The target is regulatory protein PchR from Prevotella sp., possibly just one domain of it.

Target sequence: MELEKQDEKHLYDLNIQDIQTIYKIKEQILEHPEIPPIIKELAVCATMSPSKLKRLFKQIFGNPIFNYCQEFRMKEAARLLKEEKLSVSDVGYQLGFTNLSHFSRVFQEHIGMKPKQYSQS

Starting minibinder: MTLKELVAGMSAPEKKALFLENKEEMLEAVGGLPNAERLVETIESDDDPEDIEAFLDRFLADVAAELEKRQ

Folding the sequences together gives this model.
């Protein structure tokens, strides 16, 4: 009931051009997942305020920009470990981590097991 | 108590406060690592600590590791 009313309001607040712009921003972020995103730079690219950019991104993708980036990096790490069979250190470094213990913790939080264990499963 | 142990018990707002109070010293410790300054810009580009907690955690982990090397 409440969800249907919110969905109708969101449809009135979104236009097609903004949606297309937000999809382009997502593609830019995911092209180089090792590079930390900067909201002010993305907002300039989108011709939006930082507040509008963050709001629309969350509305469209259901997750804040930074959480979305971290989820993608962990999915890509999992892919690299299994499909490319890269070492844990190579994967961590390729995704921009310089602290491999931290990479391992973040991976375990998102994937449910340590990277080495995952690569061997 | 190490920095790693200290931050493990912190909330996102507490981590952001620690970062802001010590930014210059922390950057000095990690300045030789790739993307260290950009990571600081990422953290500063959003005023909501919960949004950038993942990047705060990554930065503070880098600082903690560099400080341990100096011992």
């Amino acid at each position: 009931m409440e969800l249907e009313k919110q969905d109708e309001k969101h449809l009135y607040d979104l236009n097609i051009q903004d949606i297309q712009t937000i999809y382009k921003i997502k593609e830019q972020i995911l092209e180089h997942p090792e590079i930390p995103p900067i909201i002010k730079e993305l907002a300039v690219c989108a011709t939006m305020s930082p507040s509008k950019l963050k709001r629309l991104f969350k509305q469209i993708f259901g997750n804040p920009i930074f959480n979305y980036c971290q989820e993608f990096r962990m999915k890509e790490a999992a892919r690299l470990l299994k499909e490319e069979k890269l070492s844990v250190s190579d994967v961590g470094y390729q995704l921009g981590f310089t602290n491999l213990s931290h990479f391992s913790r973040v991976f375990q939080e998102h994937i449910g097991m340590k990277p080495k264990q995952y690569s061997q499963s | 108590m190490t920095l790693k142990e200290l931050v493990a018990g912190m909330s996102a707002p507490e981590k952001k406060a620690l970062f802001l109070e010590n930014k210059e010293e922390m950057l000095e410790a990690v300045g030789g690592l790739p993307n260290a300054e950009r990571l600081v810009e990422t953290i500063e580009s959003d005023d909501d600590p919960e949004d950038i907690e993942a990047f705060l955690d990554r930065f503070l982990a880098d600082v903690a590791a560099e400080l341990e090397k100096r011992q």

All structures and binding effects here are computed predictions, not experimental findings.

Q: Is the binder predicted to bind better or worse after T42A, in its third helix?

A: Worse. Binder T42 rests against target P36, P37 and F66 and hydrogen-bonds to the backbone of P37. Alanine has no hydroxyl and less surface, which may matter in this setting, but the candidate cannot be placed reliably on the target, so its contacts are unknown. The starting design remains the running best.

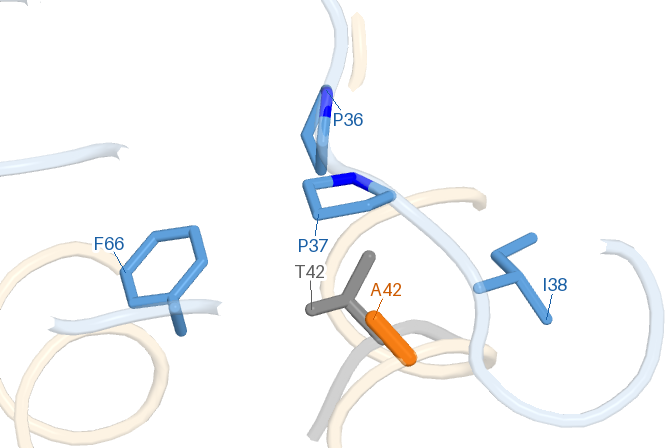
T42A beside target P36, P37, I38 and F66, with the old side chain in gray, the new one in orange and target residues in blue. The close-ups each come from a single predicted structure, whose polar contacts are dashed; the discussion ignores those that don't recur across predictions.

Q: Is the binder expected to bind the target better with F55Y and D62N, both in its fourth helix?

A: Yes, better. Binder Y55 keeps the phenylalanine's contacts with target P36, P37 and F66, and binder N62 hydrogen-bonds to target T98 as the aspartate did. Elsewhere, binder S45 gains contact with target K40, while binder D46 fits less closely against target K54. These small shifts do not explain the gain or assign it to either substitution. Both are carried into the running best.

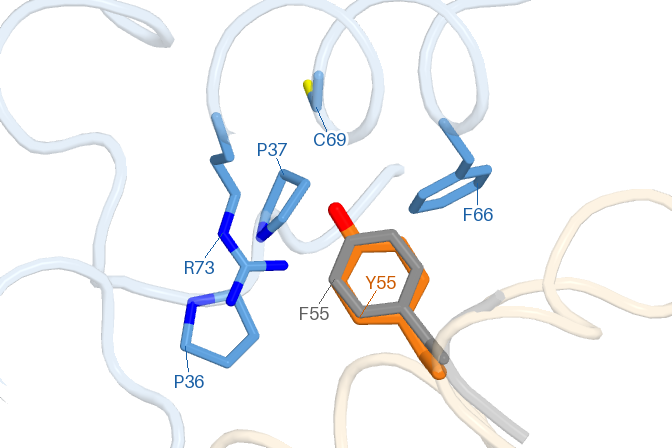
F55Y with target P36, P37, F66, C69 and R73.

Q: Is the predicted effect of L33N, in a binder loop, on affinity positive, negative or null?

A: Strongly negative. Binder L33 lies against target T98, which asparagine only grazes. Its neighbours suffer too: binder P34 leaves target T98, and binder N35 leaves target P36. The hydrophobic leucine probably helps hold this whole loop against the target, so it stays.

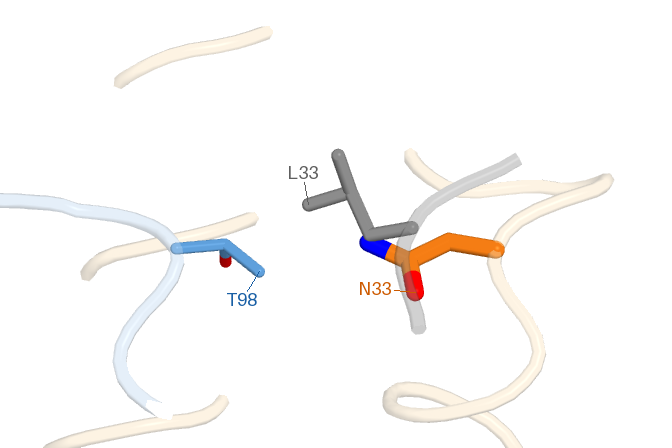
L33N near target T98.

Q: Would you expect K4L and R38V, in the binder's first and third helices, to destabilise the complex?

A: Yes, it is predicted to be much less stable. Removing binder K4 should relieve a like-charge approach to target R105. Binder R38, however, lies along target I35, P36 and I38, hydrogen-bonds to the P36 backbone and forms a salt bridge with target E41. Valine cannot supply those polar bonds. That makes R38V a suspect, but the candidate has no dependable bound structure and the substitutions are not separated. Neither is kept.

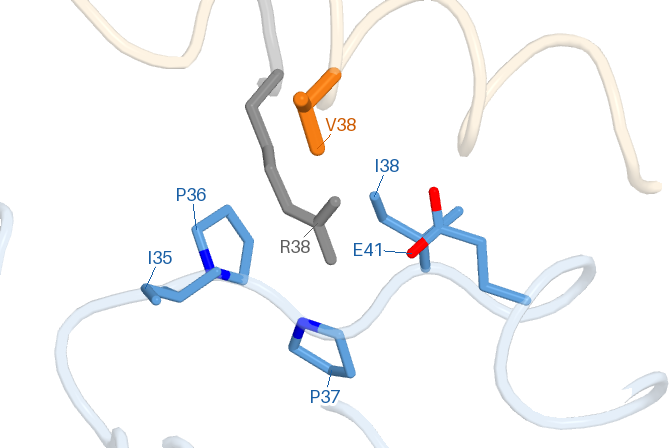
R38V with target I35, P36, P37, I38 and E41.

Q: Would predicted binding be better or worse after T42Y and I52K?

A: Far worse. Binder T42 and I52, from the third and fourth helices, both touch target F66. Tyrosine may be too large for the space beside the target's prolines, and lysine brings a charge to a hydrophobic contact. Either could be responsible, since the prediction settles on no clear binding arrangement. Both are discarded.

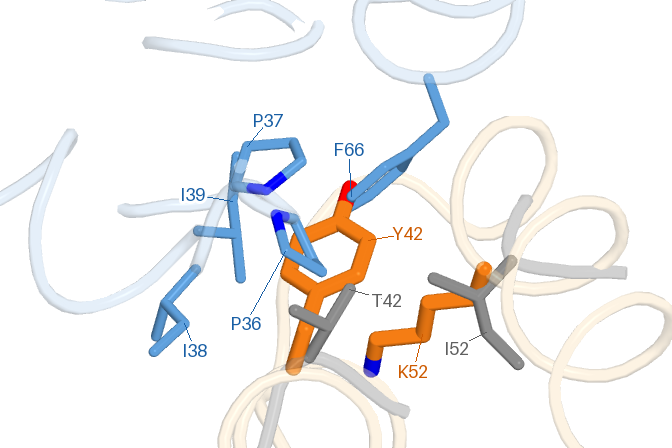
T42Y and I52K laid onto the earlier design's pose, with target P36, P37, I38, I39 and F66.

Q: Does the modelled binder hold the target better with L33H, R38K and S45R?

A: No, much worse, and its placement becomes uncertain. Histidine replaces the binder leucine that touches target T98. Lysine preserves binder R38's charge but lacks its branched hydrogen-bonding tip. Arginine in place of binder S45 puts a long, positive side chain near target K40. Each is a plausible liability, and the running best takes none of them.

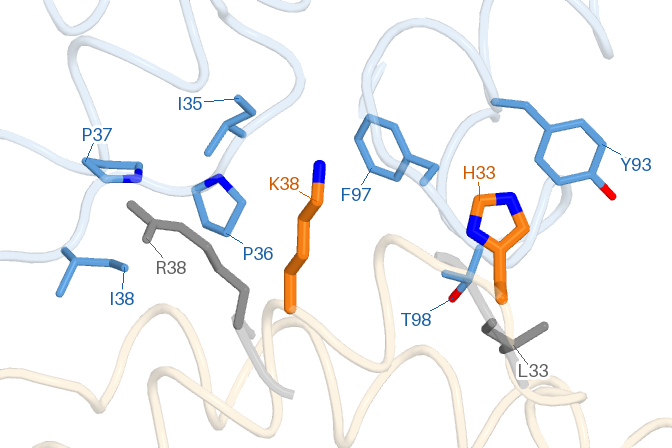
R38K and L33H with target I35, P36, P37, I38, Y93, F97 and T98.

Q: Is the computed effect of R38L alone on affinity positive, negative or null?

A: Negative, by a wide margin. Binder L38 still touches target P36, but the contacts with target I35 and I38, the backbone hydrogen bond and the salt bridge to target E41 all disappear. Arginine appears to suit this site because its long stem covers hydrophobic residues while its tip reaches polar partners. R38 is retained.

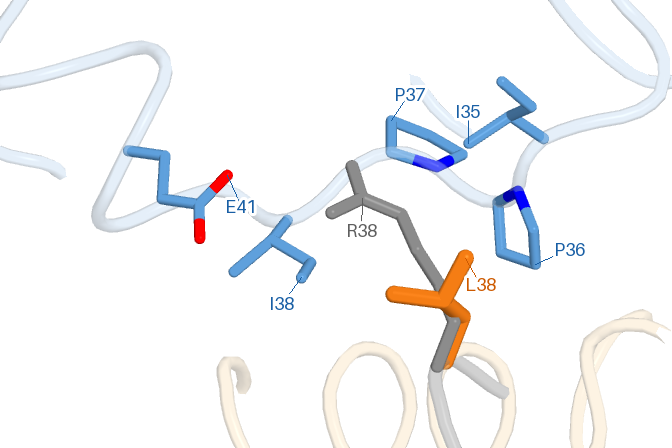
R38L with target I35, P36, P37, I38 and E41.

Q: Would you expect Y55I to destabilise the complex?

A: Yes, it is likely destabilised. Binder Y55 spans target P36, P37 and F66, whereas isoleucine reaches only F66. Binder T42 also loses both prolines, including its backbone hydrogen bond. New bonds from binder N35 to the target E34 backbone and from binder D47 to target K54 apparently do not compensate. A broad aromatic ring seems to fit here better than a branched aliphatic group, and tyrosine stays.

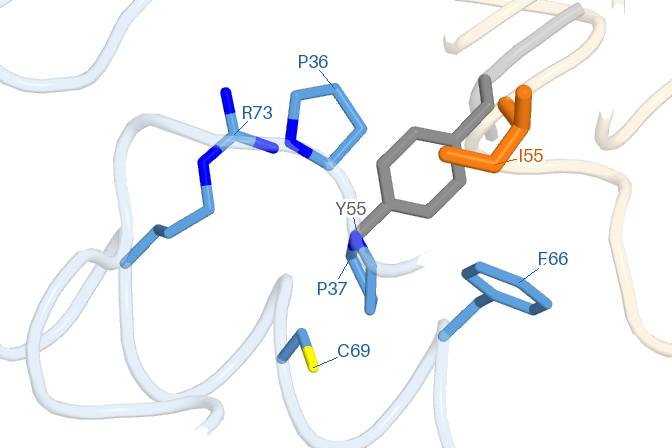
Y55I with target P36, P37, F66, C69 and R73.

Q: Should the binder bind better or worse after R58E, in its fourth helix?

A: Far better, according to the prediction. Binder R58 sits close to target R73, positive against positive. Glutamate turns that encounter into a salt bridge while preserving contact with target F97 and H102. Binder N35 also gains hydrogen bonds to the backbone of target E34 and G96. Relief of the repulsion is a likely reason for the gain, and this candidate becomes the running best.

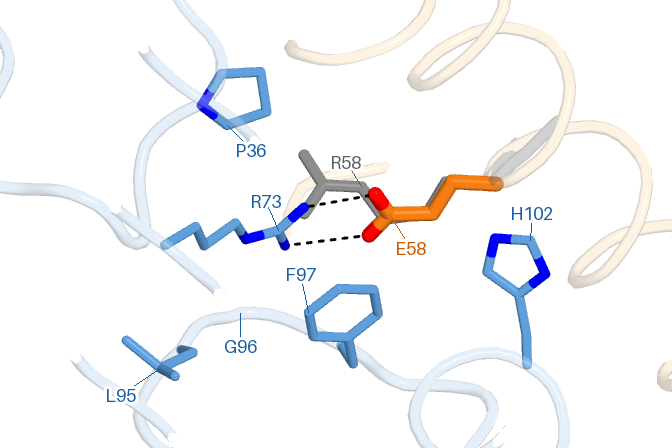
R58E with target P36, R73, L95, G96, F97 and H102.

Q: Is the binder predicted to bind better with M26L, T42A and E58Q together?

A: Yes, better. Binder Q58 exchanges the salt bridge for hydrogen bonds to target R73 and the G96 backbone, still touching F97 and H102. Binder A42 gives up target P37 and sits against P36 and F66. Binder position 26, in the second helix, makes no lasting target contact with either residue. Meanwhile binder S45 settles against target I38 and I39, and binder D47 pairs with target K54, although binder N35 loses its contacts.

No single substitution can take the credit. T42A alone lowered predicted binding in the starting design, so either its effect depends on the surroundings or the others outweigh it. All three enter the running best.

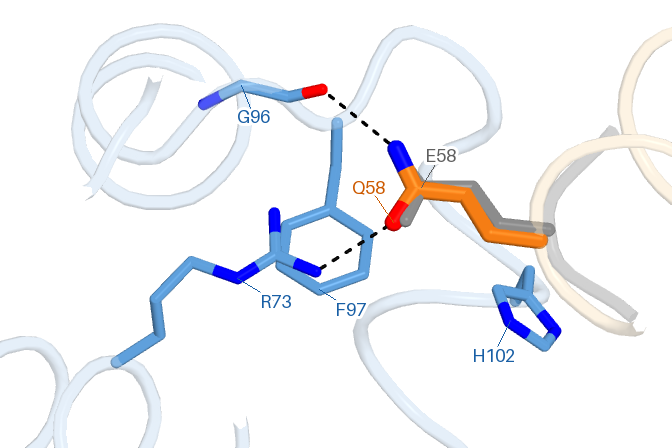
E58Q with target R73, G96, F97 and H102.

Q: Is the expected effect of A42V on affinity positive, negative or null?

A: Negative. Valine touches target P36 and F66 just as alanine does, but binder S45, one helical turn away, loses its contact with target I38 and I39 and its hydrogen bond to the I39 backbone. The extra bulk may prop this part of the helix away from the target, even as binder N35 regains some contact. Alanine stays.

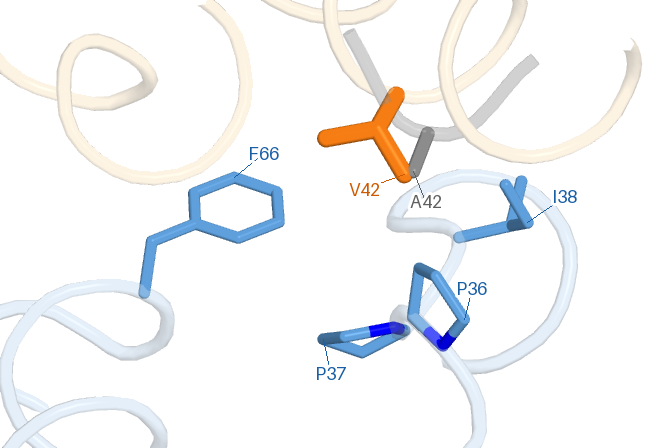
A42V with target P36, P37, I38 and F66.

Q: Would you expect N62D to destabilise the complex?

A: No, its predicted stability is about the same. Either side chain at binder position 62 hydrogen-bonds to target T98, and the charge seems to matter little. This hints that F55Y drove the earlier gain made alongside D62N, although the binder has changed since then. The running best keeps N62.

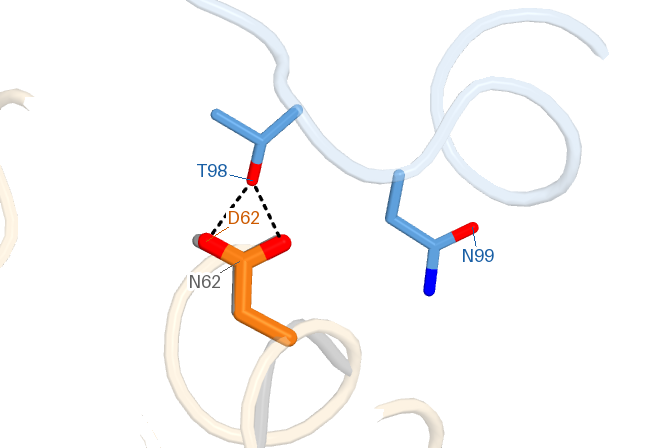
N62D with target T98 and N99.

Q: Is modelled binding better or worse after K4M, E41K and Y55H?

A: Much worse. Binder M4 removes the like-charge approach to target R105 and makes no steady contact, while binder K41 touches target I38 as the glutamate did. The larger visible change is at binder position 55. In the running best, tyrosine covers target P36, P37 and F66 and now also touches and hydrogen-bonds to target R73. The smaller, more polar histidine keeps only F66, and binder A42 loses target P36 and F66. Y55H is thus a likely contributor, though it is not isolated. None is carried forward.

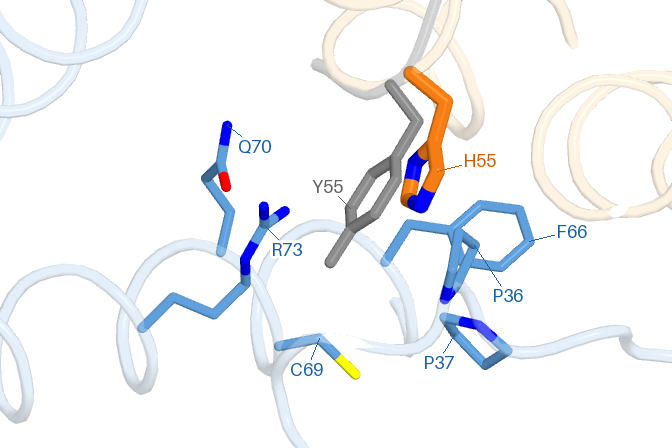
Y55H with target P36, P37, F66, C69, Q70 and R73.

Q: Is the binder expected to bind better with R38N, I52A and Y55H?

A: No, far worse, with no trustworthy placement on the target. All three shrink a binder side chain at the interface. Asparagine lacks the reach and charge for target E41, alanine offers target F66 less surface, and histidine has less ring to spread over the target's prolines. Their separate effects are unknown, and the running best is unchanged.

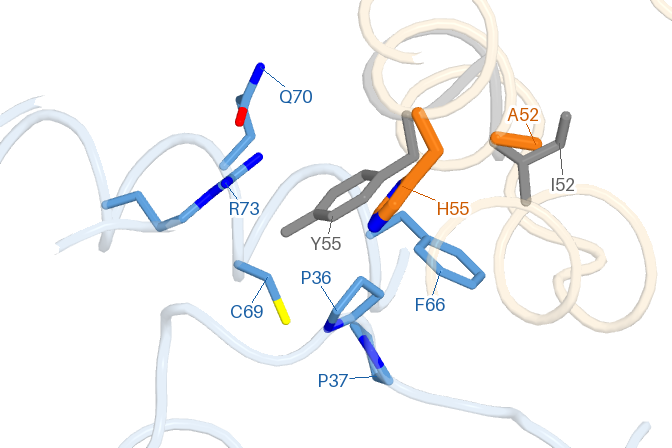
Y55H and I52A laid onto the earlier design's pose, with target P36, P37, F66, C69, Q70 and R73.

Q: Is the predicted effect of A42T, Y55F and N62D on affinity positive, negative or null?

A: Negative. All three restore starting residues. Binder T42 hydrogen-bonds to the backbone of target P36 and P37, and binder D62 keeps the bond to target T98. Binder F55 still covers target P36, P37 and F66 but loses R73. Since N62D alone made little difference, the cost probably lies at position 42, position 55 or both. Extra hydrogen bonds at one site do not guarantee an overall gain, and the candidate is set aside.

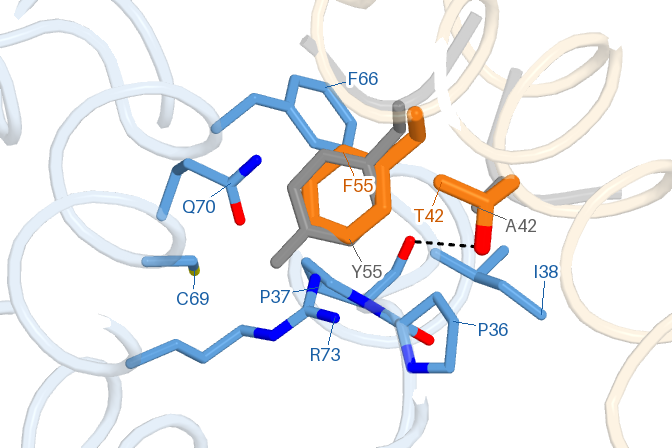
Y55F and A42T with target P36, P37, I38, F66, C69, Q70 and R73.

Q: Would you expect K4R and A42Q to destabilise the complex?

A: Yes, the predicted loss of stability is large. Binder R4 keeps a positive charge near target R105 and now touches it. Binder Q42 leaves target P36 and F66 to contact I39 and hydrogen-bond to its backbone, while binder S45 loses its own hold on target I38 and I39. Glutamine may be displacing its neighbour, but the close approach of like charges could also contribute. Neither is adopted.

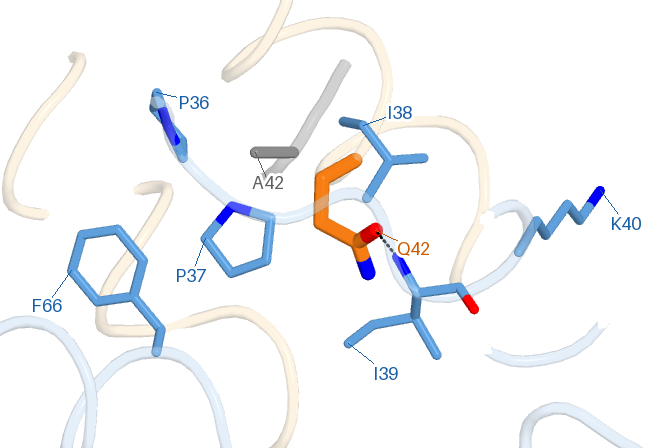
A42Q with target P36, P37, I38, I39, K40 and F66.

Q: Would the binder be predicted to bind better or worse after E41V and Y55F?

A: Worse. Binder V41 maintains contact with target I38. Binder F55 touches target P36, P37, F66, C69 and R73, but without a hydroxyl it cannot hydrogen-bond to R73. Binder A42 also loses target P36, and binder S45 loses target I38. The result fits a useful role for the tyrosine hydroxyl, though E41V may share the cost. Both original side chains remain in the running best.

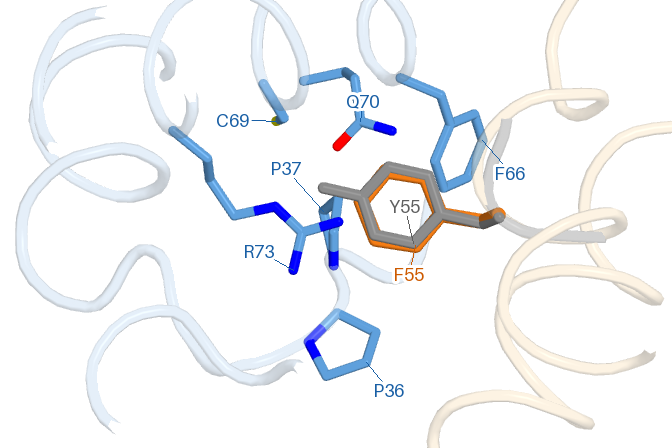
Y55F with target P36, P37, F66, C69, Q70 and R73.

Q: Does the binder bind better in the prediction with D57E, in its fourth helix?

A: No, about the same. Binder position 57 only brushes target H102 with either side chain. Lengthening an acidic residue at the rim of the interface creates no new interaction, and D57 stays.

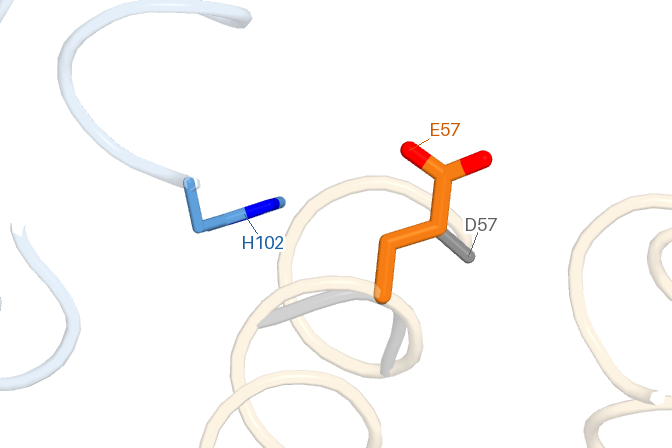
D57E near target H102.

Q: Is the computed effect of A54L and D57T on affinity positive, negative or null?

A: Strongly negative. Binder L54 keeps the alanine's contact with target Q70 and adds target N67, while binder T57 remains at the fringe of target H102. However, binder A42 and D46 both lose target F66, and the salt bridge to target K54 from binder D47 gives way to one from binder D51. Leucine's bulk against a polar surface may shift the binder off F66, though D57T cannot be excluded as a cause. Neither is kept.

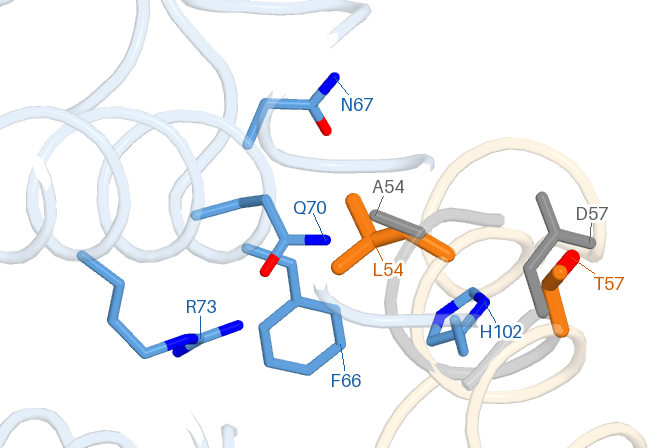
A54L and D57T with target F66, N67, Q70, R73 and H102.

The best design overall is the candidate that introduced M26L, T42A and E58Q. It differs from the start by M26L, T42A, F55Y, R58Q and D62N, has a confidently modelled interface, and is predicted to bind far better.

Final minibinder: MTLKELVAGMSAPEKKALFLENKEELLEAVGGLPNAERLVEAIESDDDPEDIEAYLDQFLANVAAELEKRQ

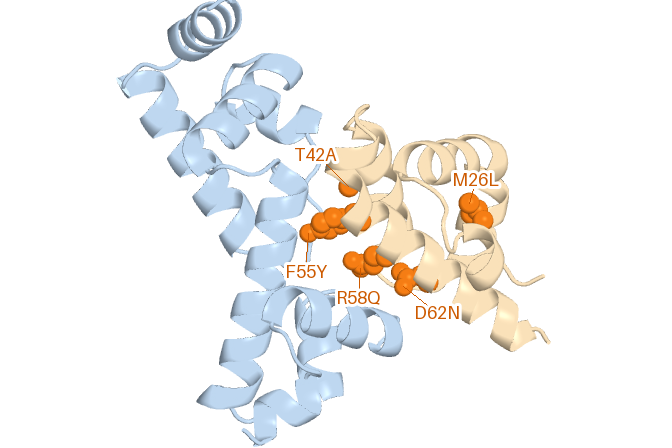
The whole final complex, with the target in pale blue, the binder in pale orange and side chains that differ from the start as orange spheres.

The predictions favor a binder that covers the target's hydrophobic P36, P37 and F66 and supplies polar partners around them. Binder position 55 does best with tyrosine, whose ring spans that patch and whose hydroxyl can reach target R73. Position 38 favors arginine, lying along target I35, P36 and I38 and pairing with target E41. Position 58 favors glutamine or glutamate facing target R73. Leucine is favored over asparagine at binder position 33, and hydrophobic I52 appears worth keeping against target F66, although it is never changed alone.

Binder position 42 favors a small residue, with alanine preferred in the final setting, where binder S45 can reach the target I39 backbone. Position 54 probably also needs to stay small. Position 62 accepts asparagine or aspartate beside target T98, and position 57 accepts either acidic residue. The predictions argue against a positive charge facing target R73, shorter replacements for binder R38 or Y55, and extra bulk where the binder's helices lie closest to the target.